# Tuning a nanobody against tRNA pseudouridine synthase A

A surface that mixes oily side chains with charged groups and exposed loop backbone poses a difficult chemical problem: a binder must cover the nonpolar patches without stranding polar groups away from water. Such a site, on tRNA pseudouridine synthase A from Acidobacteriota, was the target for a 118-residue nanobody. All structures and outcomes here are computed predictions, untested in the laboratory.

Target sequence: MTRPYFLRCAYVGSGFSGFQIQTTLRSVQGELWRALRAFDPDAPMPQGTGRTDAGVHARAQGVLVQLARDWDPYRLLAAFNAHLERDVRIMKAQAAPEAFFPRAHAVAKRYVYRIQEGPAEDPFLRPFRWHVHGAAPLDRAAMARAASALVGLHDFSTFRHHECAASSTVKRVHAVRLEGEGPSLDLVFEGNRFLMHMVRIMAGTLVEVGKGRIPAGEMPAILAARDRRRAGITAPPHGLCLEEVWYQARWGVGEPSPWPEEEGLS

Starting nanobody: QVQLVESGGGLVQAGGSLRLSCAASGSISSIYYTGWYRQAPGKERELVAAIFVIDGSTYYADSVKGRFTISRDNAKNTVYLQMNSLKPEDTAVYYCAAELQNGYDEYWGQGTQVTVSS

Predicted complex (target, then binder):
């Protein structure tokens, strides 16, 4: 008899080999499980909503845990955090429905890829922003035009890691927005699901557009090519953060989704 | 590369039982979990049950809890869904899906029809 709880989990990814346990290397899921078992020894493995790559950050990874007893959510948050290192934290806890399964019930995610322009890398920004060198500023208008071509339901094979073996490469991207002032540029990606390295490859490709190395008008052809070699480099992981995950409203977990719950792949 | 082949579907009277099988082949050492999903006509696909490789933990939808049991036979690389006390509302195409440890790659079987008549 277990009692499910939904957790909002934040982490600085630089100390982790990613979210999911894969090896003996330090992972976010592994640290959450170790902390959980310090006060609930028989607890099953915590279930995340989605993977983040090694070095990628999160403000709002959604995590389901199963506990042997009832917990006040505030006390649960405090118990968890008492056993965690400072680079991972439970930011919110709530009771979850018995049949809630984060991976199946997620509707959409927001990623933000953070860039810093200029001749010198700012040491205060470097942990969380990719410093993009260049004699001239990135052409943000061109980047925005190229980004508009990525919105919609498409085959995103061009923007996947070559080792990606997903059975479907068709995904829905709801939005790609550019935000920021001065030397700071944020690329905001919202979509239903993302392929291996997809956001980082899209970010790297948009930077090539911003540098004038890829014409903005080429983005539709690049997408249609279904060929990774047409895309830019995979942007570094430290610029990427999982900012939000939205779930089907009937589960009562997390924040309300701004996007529709049903996605057709027909 | 992973291939999943479902079997065991069919027509059964309400209150009856069926056992679905999902045989996995290929690079199966990378599987993180296997799940059974179902989709009735005009309805959303829903997760019915899942089993995780690393700790053997299981999850069930409320509508099937106590009636369905998911299990794994490592020697045969096969995941089973034992469906007891079947109801007409269990009628659907049942799909086996496996997610890989990399967290991005997933594979689906072709689906097997289960029809429960009253």

Numbering runs sequentially along each chain, not by an antibody scheme. Initially, the binder's Y33, L47, A50, F52 and Y59 gathered around target F101, while its CDR3 loop reached target Q20, M196 and A165–S167. At each step, a script made substitutions in the incumbent, the best design so far.

## Step 1: Y107→F

Y107→F was predicted to improve binding and became the incumbent. This CDR3 tyrosine had hydrogen-bonded to the backbone of target A165. Phenylalanine, lacking the hydroxyl, gave up that bond but packed more broadly, along A165, A166 and S167. The backbone of binder L100 and G103 also gained hydrogen bonds to target R51, although binder E44 came near the like-charged target E263. The benefit may have come from the loop resettling as much as from the ring itself.

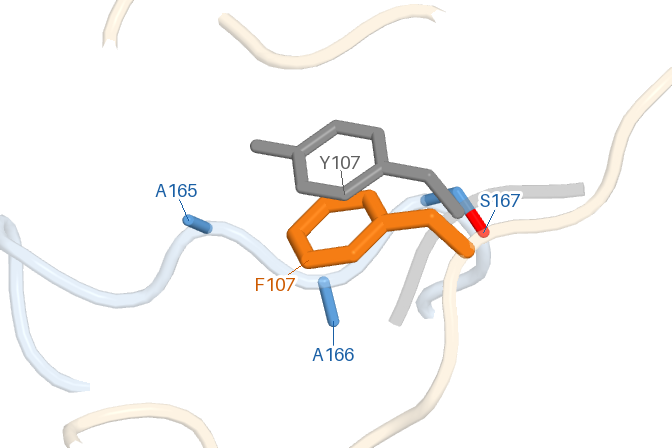
Y107→F beside target A165, A166 and S167, with the old side chain gray, the new one orange and target residues blue. Throughout, dashed lines are the polar contacts of just the one model drawn; the text goes by what most predictions agree on, which may be fewer bonds.

## Step 2: F52→L + N102→K

The calculation strongly disfavored F52→L + N102→K, and the pair was dropped. Binder F52, in CDR2, had packed against target M45, Q47 and F101, while N102, in CDR3, only grazed target Q22, R51 and M196. The variant could not be placed reliably on the target. Losing a flat aromatic face or bringing a positive charge near R51 could each explain this.

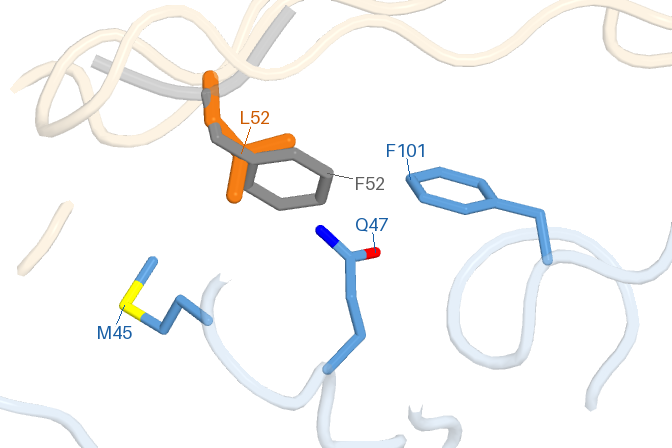
F52→L with target M45, Q47 and F101.

## Step 3: Y32→R + L100→F

With Y32→R + L100→F, predicted affinity fell sharply, so the incumbent stayed. Binder Y32, in CDR1, had lain against target Q20, M45 and R103 and hydrogen-bonded to Q29. Binder L100, in CDR3, had engaged target R51 through its backbone. No trustworthy arrangement emerged, perhaps because the new arginine repelled target R103 or the phenylalanine crowded the loop.

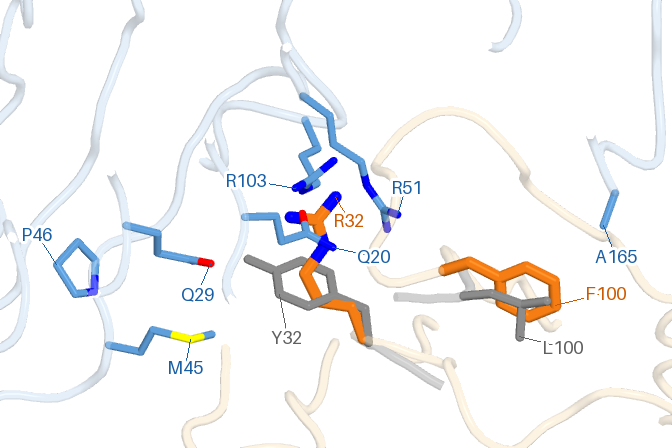
Y32→R + L100→F laid onto the earlier design's pose, near target Q20, Q29, M45, R51 and R103.

## Step 4: N102→L + Y104→I

N102→L + Y104→I made the modelled interaction much stronger, and both were carried forward. Where the asparagine had scarcely made contact, binder L102 packed against target G48, T49, G50 and R103, and its backbone hydrogen-bonded to Q20 and to the backbone of R51. Glycines leave an open surface that a nonpolar side chain can cover closely, which plausibly suited leucine.

Binder I104 kept the tyrosine's packing on target L195 and M196, but lost its contact with R51 and its hydrogen bond to D53. Nearby, binder E99 lost a salt bridge to R51, and the backbone of binder L100 switched from R51 to Q20. The new contacts pointed toward L102, but neither substitution was tried alone.

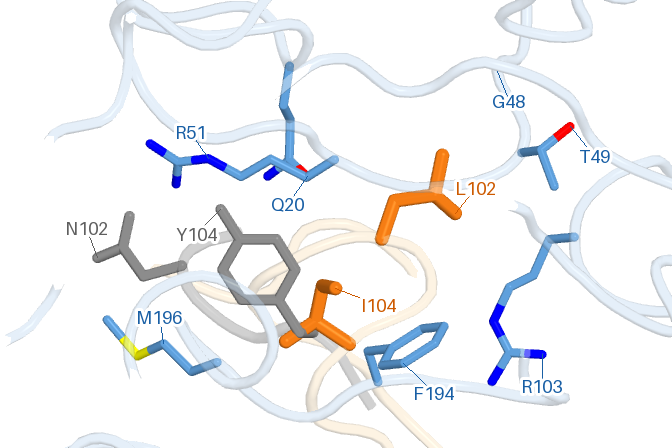
N102→L + Y104→I among target Q20, G48, T49, R51, R103 and M196.

## Step 5: S57→I + L100→S

S57→I + L100→S was predicted to be very harmful and was discarded. Isoleucine packed on target P44, which the CDR2 serine had only brushed. However, binder S100 no longer made the backbone hydrogen bond to target Q20, and binder Y32, I54 and D55 lost packing on target Q29, I21 and W33, respectively. The local gain apparently came with a wider loosening.

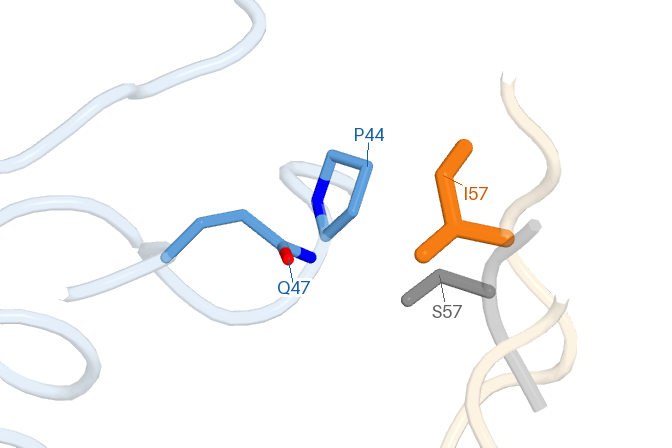
S57→I next to target P44 and Q47.

## Step 6: Y59→I + Q101→N

Predicted affinity rose with Y59→I + Q101→N, giving a new incumbent. In CDR2, isoleucine gave up the tyrosine's packing and hydrogen bond at target A99 but stayed against target F101, and binder A50 regained a contact with that ring that it had lost in step 4. In CDR3, the glutamine had packed on target R51 and M196. The shorter asparagine left M196 but hydrogen-bonded to Q22 and R51. Either a closer fit around the ring or a better-placed amide could have helped.

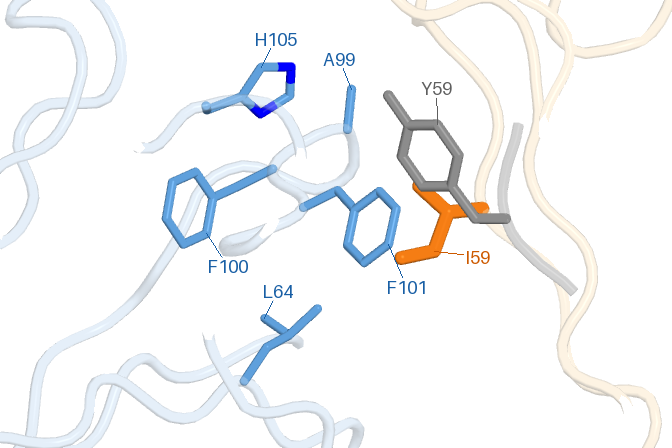
Y59→I with target A99, F100 and F101.

## Step 7: S57→L + G103→S

S57→L + G103→S was predicted to impair binding severely and was not kept. Binder S57 had sat at the edge of target P44 and Q47, while binder G103, in CDR3, skimmed target T49, G50, R103, K109 and F194. The variant's placement was uncertain. Light contact need not mean spare room: glycine fits gaps and backbone turns that other residues cannot, and leucine may also have been too bulky.

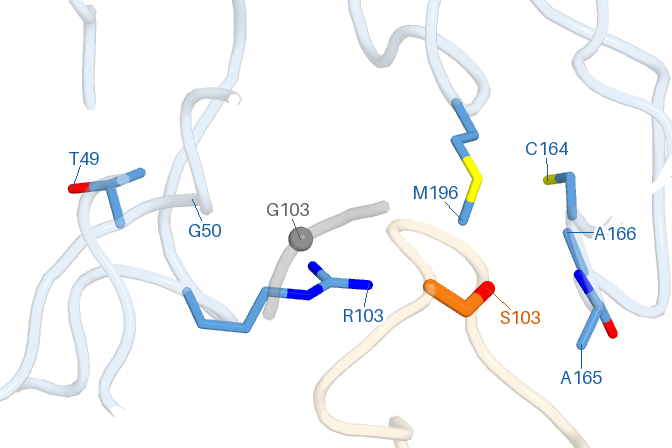
G103→S laid onto the earlier design's pose, near target T49, G50, R103 and M196.

## Step 8: N101→D + I104→Y

The modelled interaction became far weaker with N101→D + I104→Y, leaving the incumbent in place. The restored tyrosine recovered its packing on target R51 and L195 and its hydrogen bond to D53. Binder D101, however, held R51 only through its backbone and lost the bond to target Q22, while binder D105 slipped off target A165. Aspartate lacks asparagine's hydrogen-bond donor, which may have mattered, and it formed no salt bridge despite the neighboring arginine.

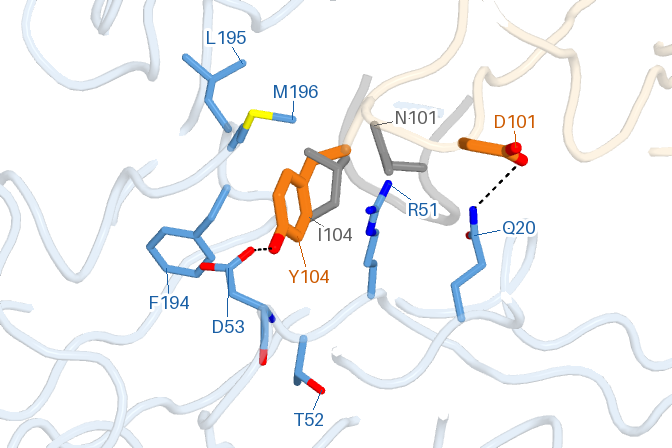
N101→D + I104→Y near target R51, D53, L195 and M196.

## Step 9: Y32→N + F52→N

Y32→N + F52→N lowered predicted affinity greatly and was set aside. Binder Y32 had packed on target Q20, Q29 and M45 and hydrogen-bonded to Q29 and Q47, while binder F52 rested on target Q47 and F101. No convincing complex was found. Short, polar asparagines probably could not replace the reach and surface of the rings.

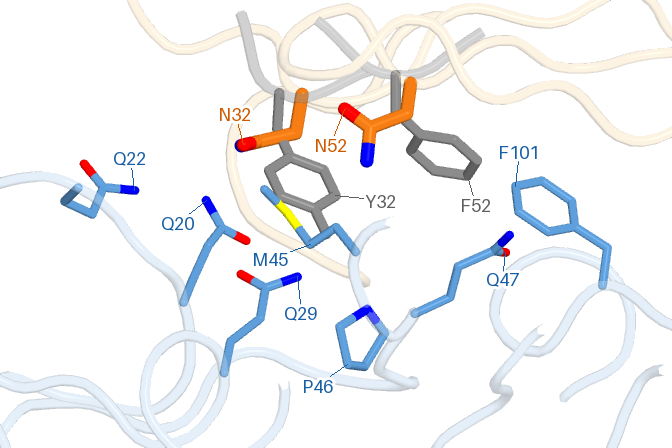
Y32→N + F52→N with target Q20, Q29, M45, Q47 and F101.

## Step 10: F107→Y

F107→Y was predicted to be essentially neutral, and phenylalanine was retained. Either ring packed on target A165, though with tyrosine, binder D105 lost its own contact there. This reversal of step 1 carried no clear penalty, suggesting that the earlier preference was modest or depended on the rest of CDR3, which had since changed.

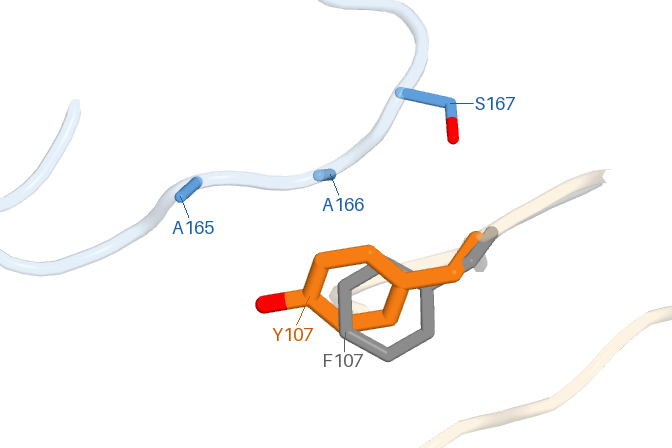
F107→Y beside target A165, A166 and S167.

## Step 11: G103→I + D105→N

G103→I + D105→N was heavily disfavored by the calculation and went no further. Binder G103 had lain near target T49 and G50, and binder D105 had packed on target A165 and A166. The model gave no dependable geometry. As in step 7, a side chain may not have fitted in the glycine's place, but removing the aspartate's charge could also have contributed.

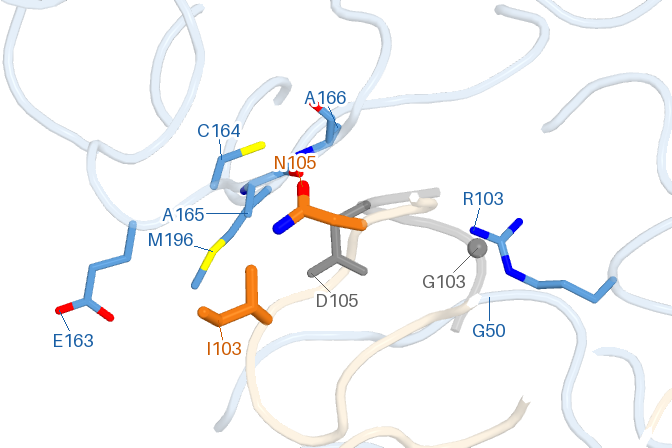
G103→I + D105→N near target G50, R103, A165 and A166.

## Step 12: Y32→W + S57→L

For Y32→W + S57→L, predicted binding was much poorer, and the incumbent stood. The variant did not settle into a credible position. Tryptophan is aromatic but larger than tyrosine and lacks its hydroxyl, so it may have been unable to reproduce the bonds to target Q29 and Q47. Yet binder L57 had also appeared in the disfavored step 7 and could have been responsible.

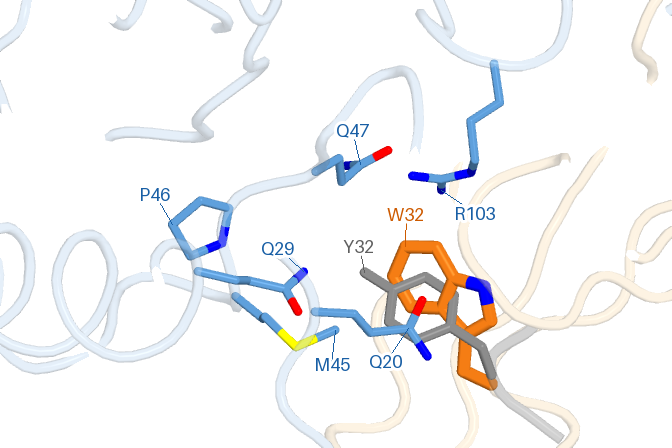
Y32→W among target Q20, Q29, M45 and Q47.

## Step 13: F52→Y + N101→Y

F52→Y + N101→Y greatly weakened the modelled interaction and was rejected. No reliable structure was available to show why. The first substitution added a hydroxyl to the ring that had lain against target Q47 and F101. The second put a bulky ring where a compact amide had bonded to target Q22 and R51. Either could have disturbed a close fit.

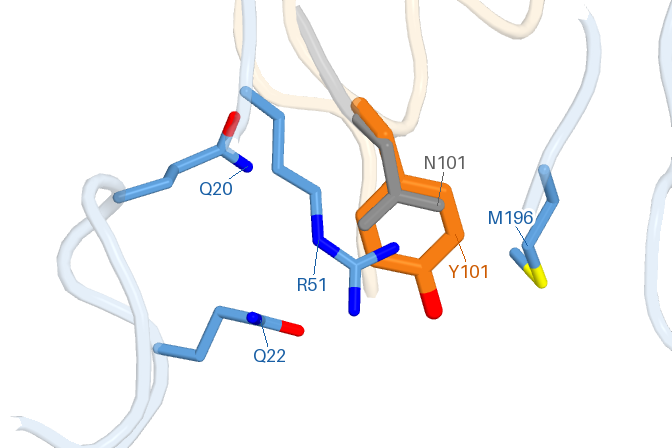
N101→Y with target Q20, Q22, R51 and M196.

## Step 14: E106→Y

On its own, E106→Y was predicted to be highly damaging, so glutamate stayed. This CDR3 residue had formed a salt bridge with target R103 while its backbone hydrogen-bonded to target S167. The variant could not be positioned with confidence. Tyrosine cannot supply the negative charge, and its bulk may also have displaced the backbone.

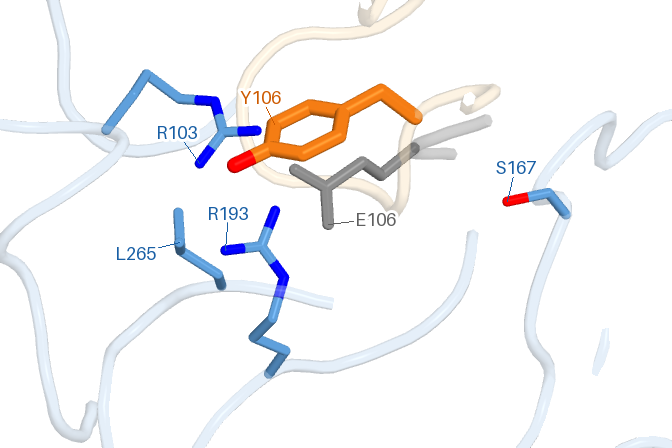
E106→Y near target R103 and S167.

## The resulting design

The best design came from step 6 and carried Y59→I + Q101→N + N102→L + Y104→I + Y107→F. Its predicted affinity was much higher than that of the starting nanobody, and its interface was modelled with confidence.

Final nanobody: QVQLVESGGGLVQAGGSLRLSCAASGSISSIYYTGWYRQAPGKERELVAAIFVIDGSTIYADSVKGRFTISRDNAKNTVYLQMNSLKPEDTAVYYCAAELNLGIDEFWGQGTQVTVSS

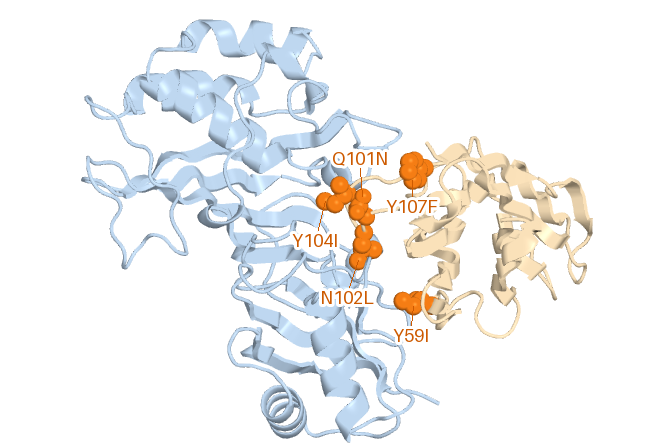
The whole final complex, with the target pale blue, the binder pale orange and the side chains that differ from the start as orange spheres.

## What this target wants from a binder

The predictions favored nonpolar cover around target F101, supplied by binder Y33, L47, A50, F52 and I59, and a tyrosine at binder position 32 to combine packing with hydrogen bonds to target Q29 and Q47. Binder I54 and D55 covered target W33 and M45.

In CDR3, the favored design had a small amide at 101 for target Q22 and R51, leucine at 102 over target G48–G50, glycine at 103, and isoleucine at 104 against target M196. Either phenylalanine or tyrosine served at 107. Acidic binder residues E99 and E106 paired with target R103, and binder K65 with target E98.

The calculations argued most directly against replacing binder E106 with tyrosine. They also disfavored every variant that altered binder Y32, F52, L100 or G103, enlarged S57, or put a charge at 101 or 102. Those substitutions all came in pairs, so each is a caution rather than an isolated effect.